The surface this antibody Fv covers is made of helices, a neighbouring stretch of strand and nearby loops, with leucines lying among charged side chains. It belongs to a winged helix-turn-helix domain-containing protein from Anaerolineae. All structures and binding outcomes described here are computed, not measured.

Target sequence: MNNEQSHSATPLRLIDRDLYLNGSEQPIRLRPLETRLLTTLLRYSNQTVSRATLMREVWQTDFLDDTRTLDVHIHWLRQKIEEDPNRPRRLVTIKGVGYCLVLDGQRRKGNR

Starting binder: VH: EVQLVESGGGLVQPGGSLRLSCAASEFISSSDFMSWVRQAPGKGLEWVSVIYNNIIEAYADSVKGRFTISRDSSKNTLYLQMNSLRAEDTAVYYCARDVNPFSFVYWGQGTLVTVSS VL: DIQMTQPPSPLFASVGDRVTITCRASQSIGSFLAWYQQKPGKAPKLLIYKASTLQSGVPSRFSGSGSETEFTLTISSLQPDDFATYYCQQALDLPLTFGQGTKVEIK

Folding the sequences together gives this model.
Amino acid sequence: MNNEQSHSATPLRLIDRDLYLNGSEQPIRLRPLETRLLTTLLRYSNQTVSRATLMREVWQTDFLDDTRTLDVHIHWLRQKIEEDPNRPRRLVTIKGVGYCLVLDGQRRKGNR
Amino acid sequence: EVQLVESGGGLVQPGGSLRLSCAASEFISSSDFMSWVRQAPGKGLEWVSVIYNNIIEAYADSVKGRFTISRDSSKNTLYLQMNSLRAEDTAVYYCARDVNPFSFVYWGQGTLVTVSS
Amino acid sequence: DIQMTQPPSPLFASVGDRVTITCRASQSIGSFLAWYQQKPGKAPKLLIYKASTLQSGVPSRFSGSGSETEFTLTISSLQPDDFATYYCQQALDLPLTFGQGTKVEIK
Repeated sequence: MNNEQSHSATPLRLIDRDLYLNGSEQPIRLRPLETRLLTTLLRYSNQTVSRATLMREVWQTDFLDDTRTLDVHIHWLRQKIEEDPNRPRRLVTIKGVGYCLVLDGQRRKGNR
Repeated sequence: EVQLVESGGGLVQPGGSLRLSCAASEFISSSDFMSWVRQAPGKGLEWVSVIYNNIIEAYADSVKGRFTISRDSSKNTLYLQMNSLRAEDTAVYYCARDVNPFSFVYWGQGTLVTVSS
Repeated sequence: DIQMTQPPSPLFASVGDRVTITCRASQSIGSFLAWYQQKPGKAPKLLIYKASTLQSGVPSRFSGSGSETEFTLTISSLQPDDFATYYCQQALDLPLTFGQGTKVEIK
């Protein structure tokens, strides 16, 4: 339990649609679909989530011919959570597979 | 079989505080969402709050700023700290767990909170 | 916030009737809808999730249909055990919201 009580190790916290980064008291307001996407990524934190899984869980579709909306929303989310969106450290691309949300204090590789 | 047991309900005056607990008989996966859902006497169900892995919290507008959800994974227990209680908070409070996001498969039996002078 | 609307209660029915309960969302929720049954003094019981998927252990006389904004719970042949209140709930976005409930009462 002590790891869950560490104040210095909680980089992301989402309360309703208000995202808190690095213990900041000033939240970033997320749009509803961004919140759903981040919530889904957080559920699988430190694990690789396939594009198919993200499309099914965020957009409720098995139609994978059109996954451009995922890439756009990943881009928008990176603008809000990354120090440098062009060099993502939190929300990383796993080439050929999907995306992974990496949290401080979590060291396990994705297991999907 | 998962069993959820709420406790901590009772009679309290307006402006008072209570802390509800929900003990689970089996380990609660970090991938499960845990919620409080309440039901005023003779009324419908109202979702109150949800927590996931101490990272995600959400609240109904009617309780924001007054209620705080938390969990202690070492004790396999969910909590609801209720402050600045109002008569409108009078309800049976259920602890609920989903296996699929936001569709609650497991429910406790409920604990009654009565807020009255 | 997404509002869920159910028809006024009560709905009167007899054993053996086909019973249909509707639920409307204020905006599209895809298929992210759950149905619950609740009897007096008891906790709710999940019947249907994702609009049409029957929860394990729920009798096959229960079925769900619909998508987007209009949803239906159907009981193909009402049994005595089915006199209860039925709630729909959107399972898409926070804050989660329930319909006000539809009570099925004996005619």

Residues are numbered sequentially along each chain, not by an antibody scheme. At the outset, heavy-chain CDR-H2 pairs its backbone with target L14 and D16, while light-chain CDR-L3 rests against target R36. Each step mutates the working design, the best so far.

## Step 1: Heavy-chain 101, light-chain 91

When heavy-chain P101→F and light-chain A91→S are introduced, the predicted complex is about as tight as before. The CDR-H3 proline packs against target R43, whereas phenylalanine only grazes R43, Y44 and E57. Neither residue at light-chain 91 makes steady contact. The binder shifts and gains contacts elsewhere, without net benefit, so the starting design stays.

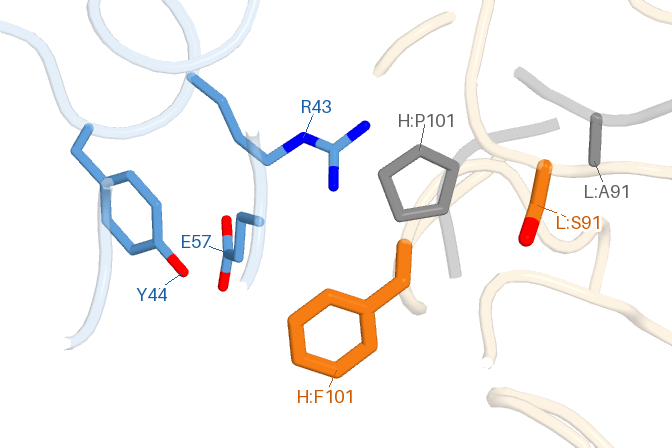
Heavy-chain P101→F and light-chain A91→S with target R43, Y44 and E57; old side chains are gray, new ones orange and target residues blue. Here and below, any dashes link polar atoms that lie close in one sampled model; the text goes by what most predictions agree on, which may be fewer bonds.

## Step 2: Heavy-chain 52, light-chain 93

With heavy-chain Y52→F and light-chain D93→F, binding is expected to increase. In CDR-H2, residue 52 gives up a hydrogen bond to the backbone of target R43 and packs on both L42 and R43. In CDR-L3, residue 93 trades a salt bridge with target R36 for packing across P32, L33 and R36. Covering nonpolar helix surface may be worth more than these polar bonds. Both mutations enter the working design.

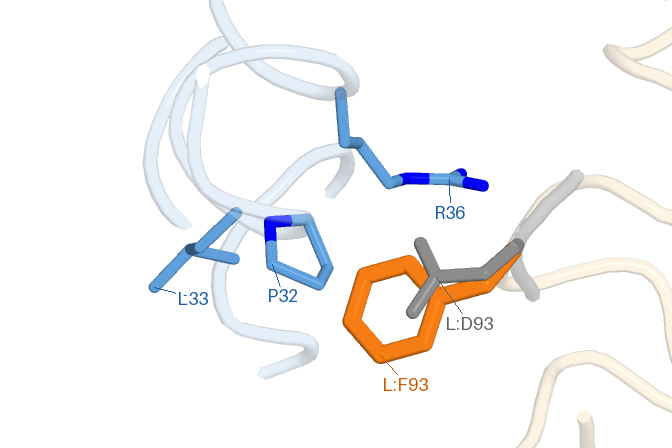
Light-chain D93→F with target P32, L33 and R36.

## Step 3: Light-chain 29 and 93

The predicted verdict on light-chain I29→H with F93→Y is weaker binding. Tyrosine keeps target P32 and L33 but lets go of R36, and histidine in CDR-L1 loses isoleucine's faint touch on target Q60. Heavy-chain packing on target L42 and R43 also thins. Either mutation could be responsible, and neither is kept.

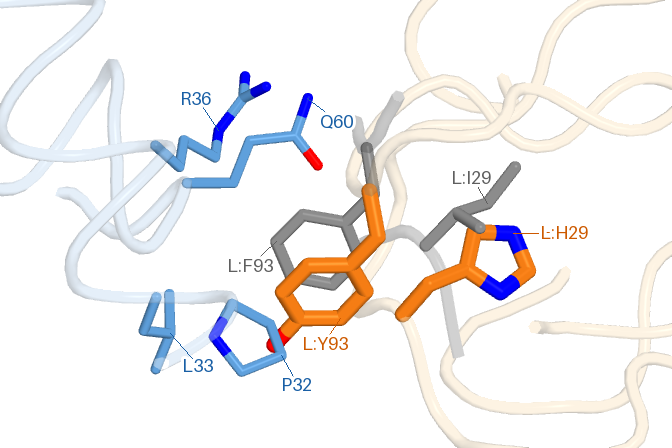
Light-chain F93→Y and I29→H with target P32, L33, R36 and Q60.

## Step 4: Heavy-chain 58, light-chain 93

Once heavy-chain A58→H and light-chain F93→S are in the sequence, predicted affinity is far lower. Histidine adds hydrogen bonds to target D16, where alanine simply packs. Serine, however, touches only target R36, abandoning P32 and L33. The new bonds may not repay that lost cover, or histidine may itself be costly. The pair is dropped.

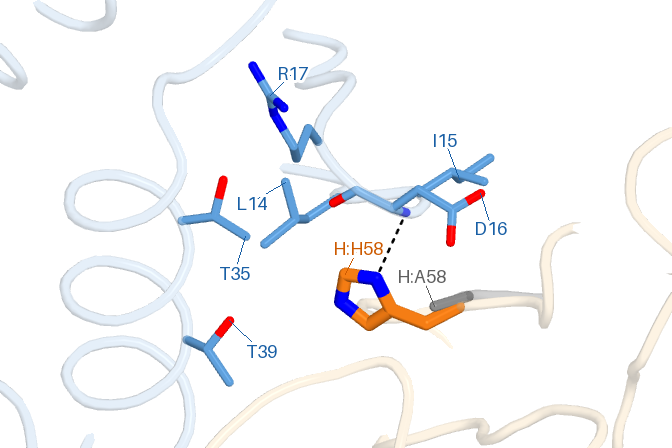
Heavy-chain A58→H with target L14, I15, D16 and R17.

## Step 5: Light-chain 92 and 93

Light-chain L92→H with F93→L leaves predicted binding roughly level. Histidine retains the backbone hydrogen bond to target R36 but not the packing, and the new leucine reaches only target P32. The contacts do not explain why these losses cost so little. The working design stands.

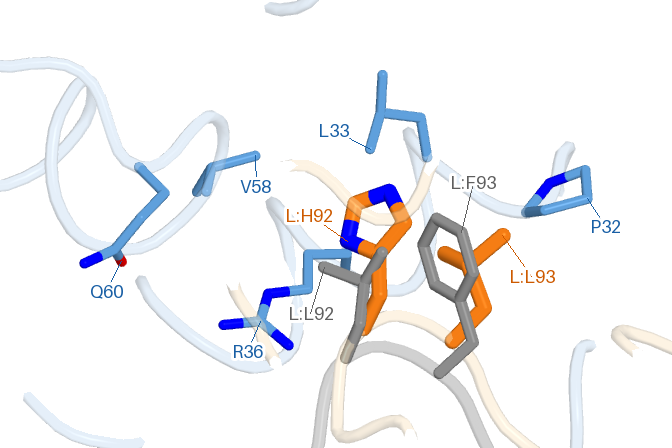
Light-chain F93→L and L92→H with target P32, L33, R36 and Q60.

## Step 6: Heavy-chain 56 and 102

When heavy-chain I56→V and F102→V are introduced, the modelled complex is weaker. I56 spans target L14, T39 and L42, while valine, one carbon shorter, holds only L14. Residue 102 just brushes target R36 in either form. Lost packing at 56 is the more visible explanation, though it is not isolated. Both mutations are discarded.

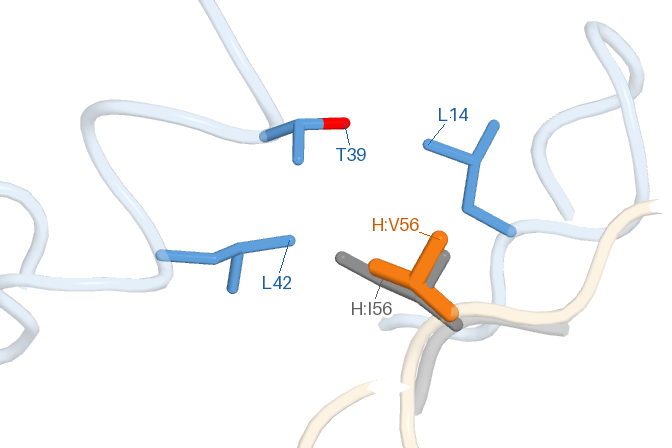
Heavy-chain I56→V with target L14, T39 and L42.

## Step 7: Heavy-chain 101, light-chain 31

In the variant carrying heavy-chain P101→N and light-chain S31→F, binding is expected to rise. Asparagine exchanges proline's packing on target R43 for a hydrogen bond to target E57, and heavy-chain D98 now forms a salt bridge with R43. In CDR-L1, phenylalanine lies against target R56 and Q60, where serine hardly reaches Q60. These gains plausibly outweigh a new like-charge approach between light-chain K50 and target R56. Both mutations are carried forward.

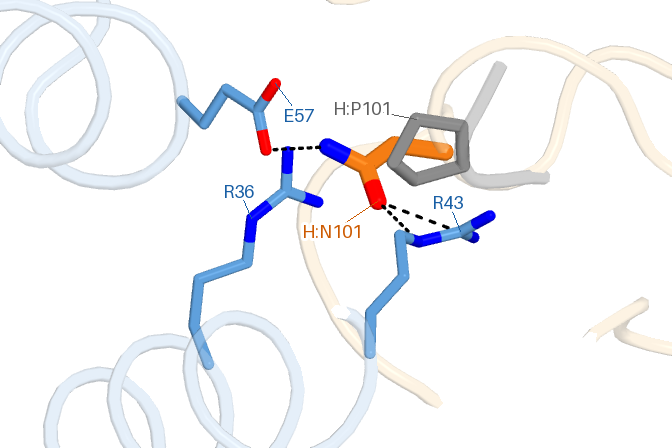
Heavy-chain P101→N with target R36, R43 and E57.

## Step 8: Heavy-chain 58, light-chain 32

For heavy-chain A58→H with light-chain F32→N, the computed verdict is much weaker binding. Histidine again hydrogen-bonds to target D16. Asparagine bonds to target R36 and Q60 but forfeits the ring's packing on R36 and E57, and heavy-chain N101 loses its bond to target E57. With histidine at 58 common to this loss and step 4, suspicion falls on it. The pair is set aside.

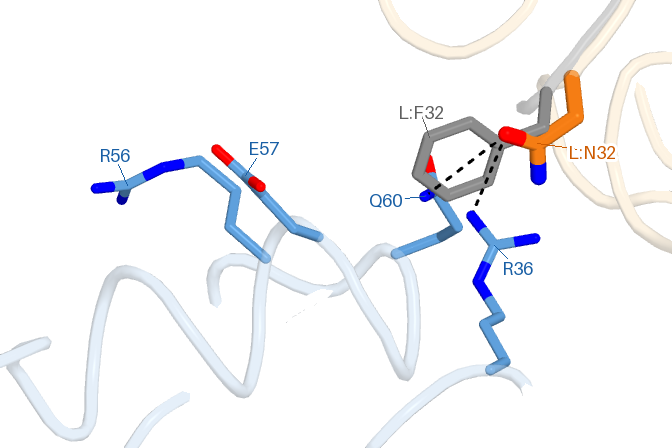
Light-chain F32→N with target R36, R56, E57 and Q60.

## Step 9: Heavy-chain 53, light-chain 31

With heavy-chain N53→S and light-chain F31→Y in place, predicted affinity is about the same. Residue 53 has no lasting target contact either way. Tyrosine still packs on target Q60 and replaces packing on R56 with a hydrogen bond to its backbone, apparently an even trade. The working design is unchanged.

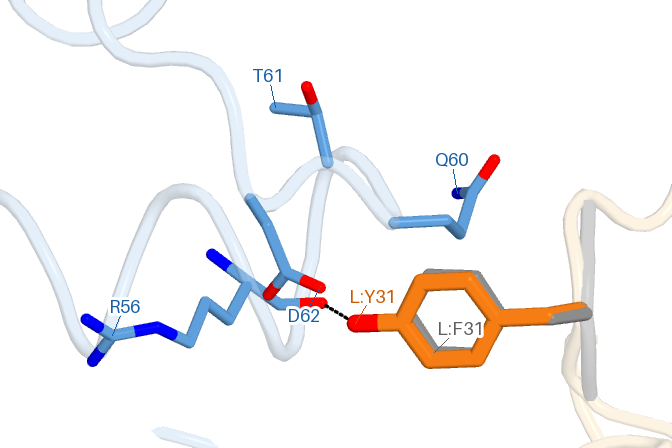
Light-chain F31→Y with target R56, Q60, T61 and D62.

## Step 10: Heavy-chain 55, light-chain 32

Heavy-chain I55→P with light-chain F32→A pushes predicted binding sharply downward. Proline preserves the backbone hydrogen bond with target L14 but loses isoleucine's packing on L12 and L42. Alanine keeps target Q60 while releasing R36 and E57. Both chains thus surrender packing, a likely cause of the fall, and neither mutation stays.

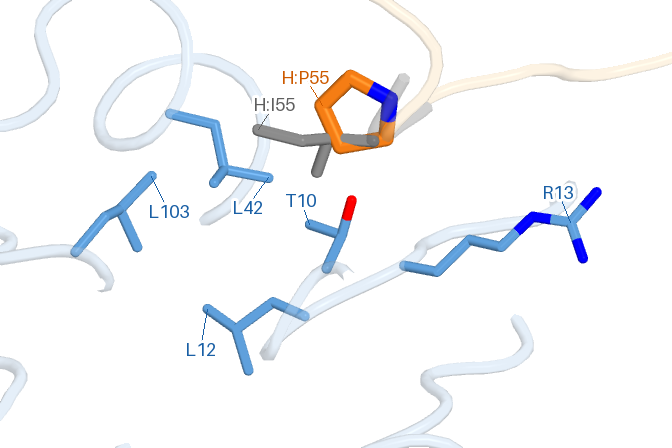
Heavy-chain I55→P with target L12, R13, L42 and L103.

## Step 11: Light-chain 31 and 93

When light-chain F31→S and F93→D restore the starting residues, the predicted complex is weaker. Serine loses hold of target R56 and Q60. Aspartate recovers its salt bridge with target R36 but uncovers P32 and L33, and the bridge from heavy-chain D98 to target R43 disappears. This supports the phenylalanines as a pair, and both remain.

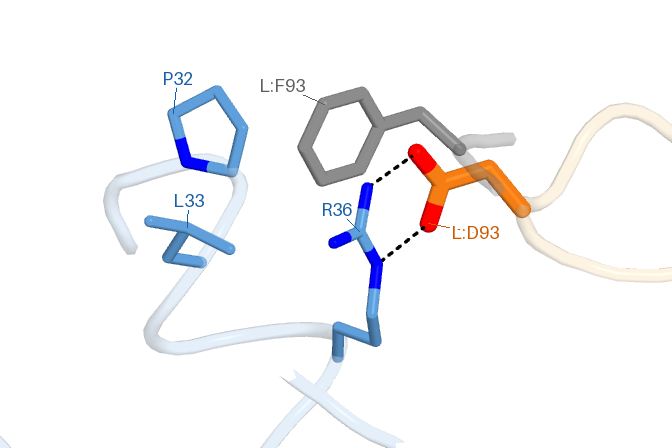
Light-chain F93→D with target P32, L33 and R36.

## Step 12: Heavy-chain 55, light-chain 92

With heavy-chain I55→P and light-chain L92→F, binding is expected to decrease greatly. Beforehand, I55 packs on target L12 and L42, and L92 on target R36 and Q60. The variant cannot be placed reliably on the target, so its contacts are unknown. Proline at 55 is shared with step 10 and may suit this site poorly. The pair is dropped.

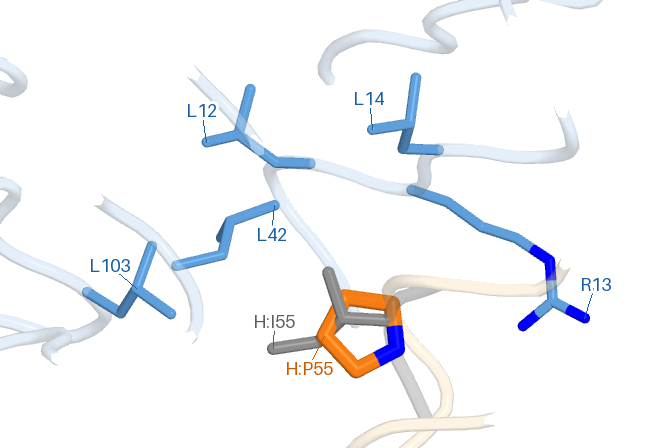
Heavy-chain I55→P with target L12, R13, L14 and L42.

## Step 13: Heavy-chain 98, light-chain 32

The predicted verdict on heavy-chain D98→E with light-chain F32→Q is improved binding. Glutamate maintains the CDR-H3 salt bridge with target R43 on a longer arm. Glutamine gives up packing on target R36 and E57 but both packs on and hydrogen-bonds to Q60. Light-chain K50 leaves target R56 and now pairs with target E57. Better polar geometry may explain the gain, though the credit cannot be divided. Both mutations join the working design.

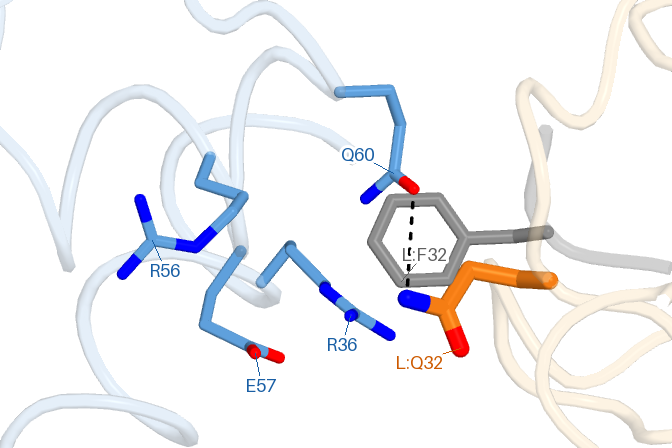
Light-chain F32→Q with target R36, R56, E57 and Q60.

## Step 14: Heavy-chain 54, light-chain 31

Once heavy-chain N54→L and light-chain F31→K are present, computed affinity is lower. Residue 54 only skims target R13, with leucine also brushing T10. F31 by now merely grazes target Q60, as does lysine. Light-chain K50 loses its salt bridge with target E57, perhaps disturbed by another positive charge nearby. Neither mutation is kept.

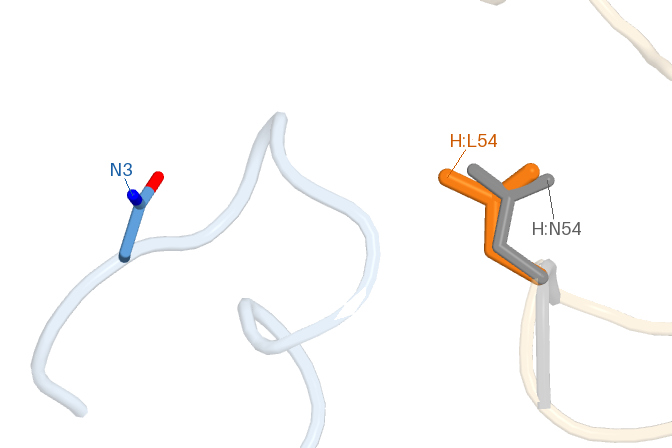
Heavy-chain N54→L with target N3.

## Step 15: Heavy-chain 59, light-chain 50

Heavy-chain Y59→L with light-chain K50→Q moves predicted binding downward. Residue 59 bonds to target D16 through its backbone, so that link survives. In CDR-L2, neutral glutamine cannot sustain the salt bridge with target E57 and only skirts R56. The missing charge pair is the likelier cause, and the working design stands.

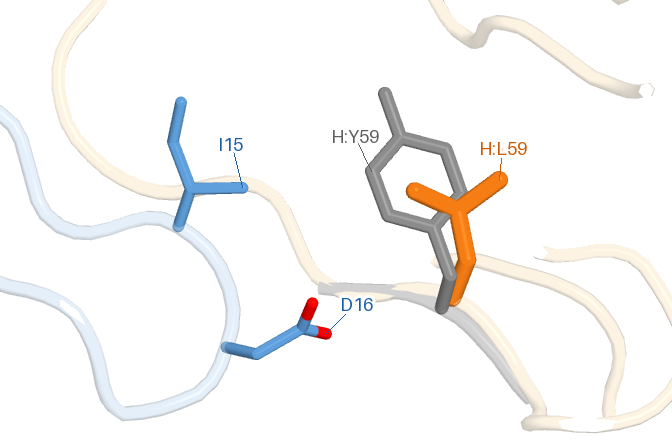
Heavy-chain Y59→L with target I15 and D16.

## Step 16: Heavy-chain 31, light-chain 30

When heavy-chain S31→Y and light-chain G30→S are introduced, the modelled complex is weaker. Tyrosine reaches from CDR-H1 to hydrogen-bond with target N46, where serine has no steady partner. The light-chain serine packs on target Q60, which glycine scarcely meets. Yet the bridge from light-chain K50 to target E57 breaks, possibly outweighing both additions. The pair is discarded.

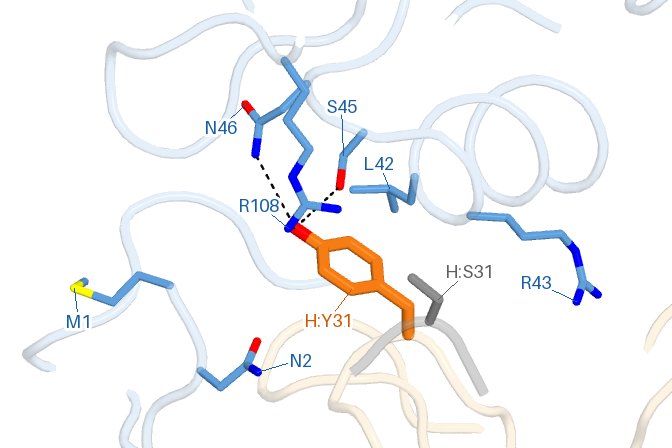
Heavy-chain S31→Y with target L42, R43, S45 and N46.

## Step 17: Heavy-chain 58 and 102

For the heavy-chain A58→N and F102→Y variant, binding is expected to fall steeply. Asparagine presses on target D16, which alanine now barely meets, and heavy-chain E57 loses its packing on target I15. Tyrosine, like phenylalanine, grazes target T39 and R43, but misses R36. These small changes hardly explain so large a drop, although every enlargement at 58 accompanies one. Neither mutation stays.

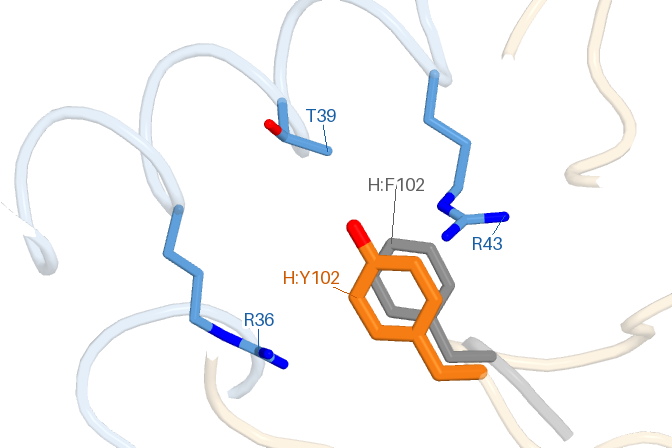
Heavy-chain F102→Y with target R36, T39 and R43.

## Step 18: Light-chain 92 and 93

The computed verdict on light-chain L92→V with F93→L is far weaker binding. Valine holds target R36 but loses Q60, leucine again reaches only target P32, and light-chain K50 parts from target E57. Since F93→L is tolerated in step 5, valine is suspect, but the surrounding design also differs. The pair is not adopted.

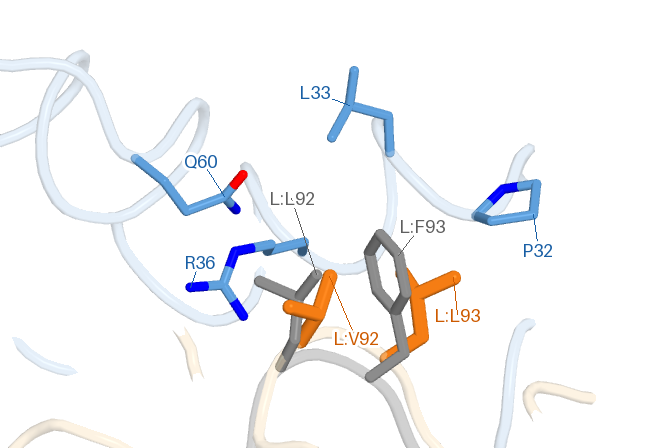
Light-chain L92→V and F93→L with target P32, L33, R36 and Q60.

## The resulting design

The best design is that of step 13, carrying heavy-chain Y52→F, D98→E and P101→N with light-chain S31→F, F32→Q and D93→F. It is predicted to bind far better than the start, with a confidently modelled interface.

Final binder: VH: EVQLVESGGGLVQPGGSLRLSCAASEFISSSDFMSWVRQAPGKGLEWVSVIFNNIIEAYADSVKGRFTISRDSSKNTLYLQMNSLRAEDTAVYYCAREVNNFSFVYWGQGTLVTVSS VL: DIQMTQPPSPLFASVGDRVTITCRASQSIGFQLAWYQQKPGKAPKLLIYKASTLQSGVPSRFSGSGSETEFTLTISSLQPDDFATYYCQQALFLPLTFGQGTKVEIK

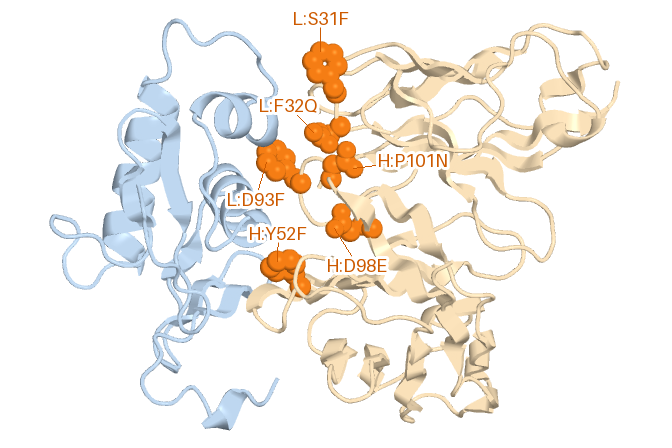
The final complex, with the target pale blue, the binder pale orange and side chains that differ from the start as orange spheres.

## What this target wants

The predictions favor nonpolar cover on target L12, L14, T39, L42 and the stem of R43, supplied by heavy-chain F33, F52, I55 and I56. Alongside, heavy-chain 55, 57 and 59 make backbone bonds to target L14 or D16. On the light chain, they favor phenylalanine at 93 across target P32, L33 and R36, leucine at 92, an aromatic ring at 31, and glutamine at 32 bonding to target Q60.

Charge pairs complete the modelled interface: heavy-chain E57 with target R13, heavy-chain E98 with target R43, and light-chain K50 with target E57.

Because mutations come in pairs, the cautions are inferences. The predictions argue against enlarging heavy-chain A58, replacing heavy-chain F102, proline at heavy-chain 55, shortening heavy-chain I56, small polar residues at light-chain 93, and disturbing the light-chain K50 bridge. An added hydrogen bond is no assurance of better predicted binding when existing packing or a charge pair is lost with it.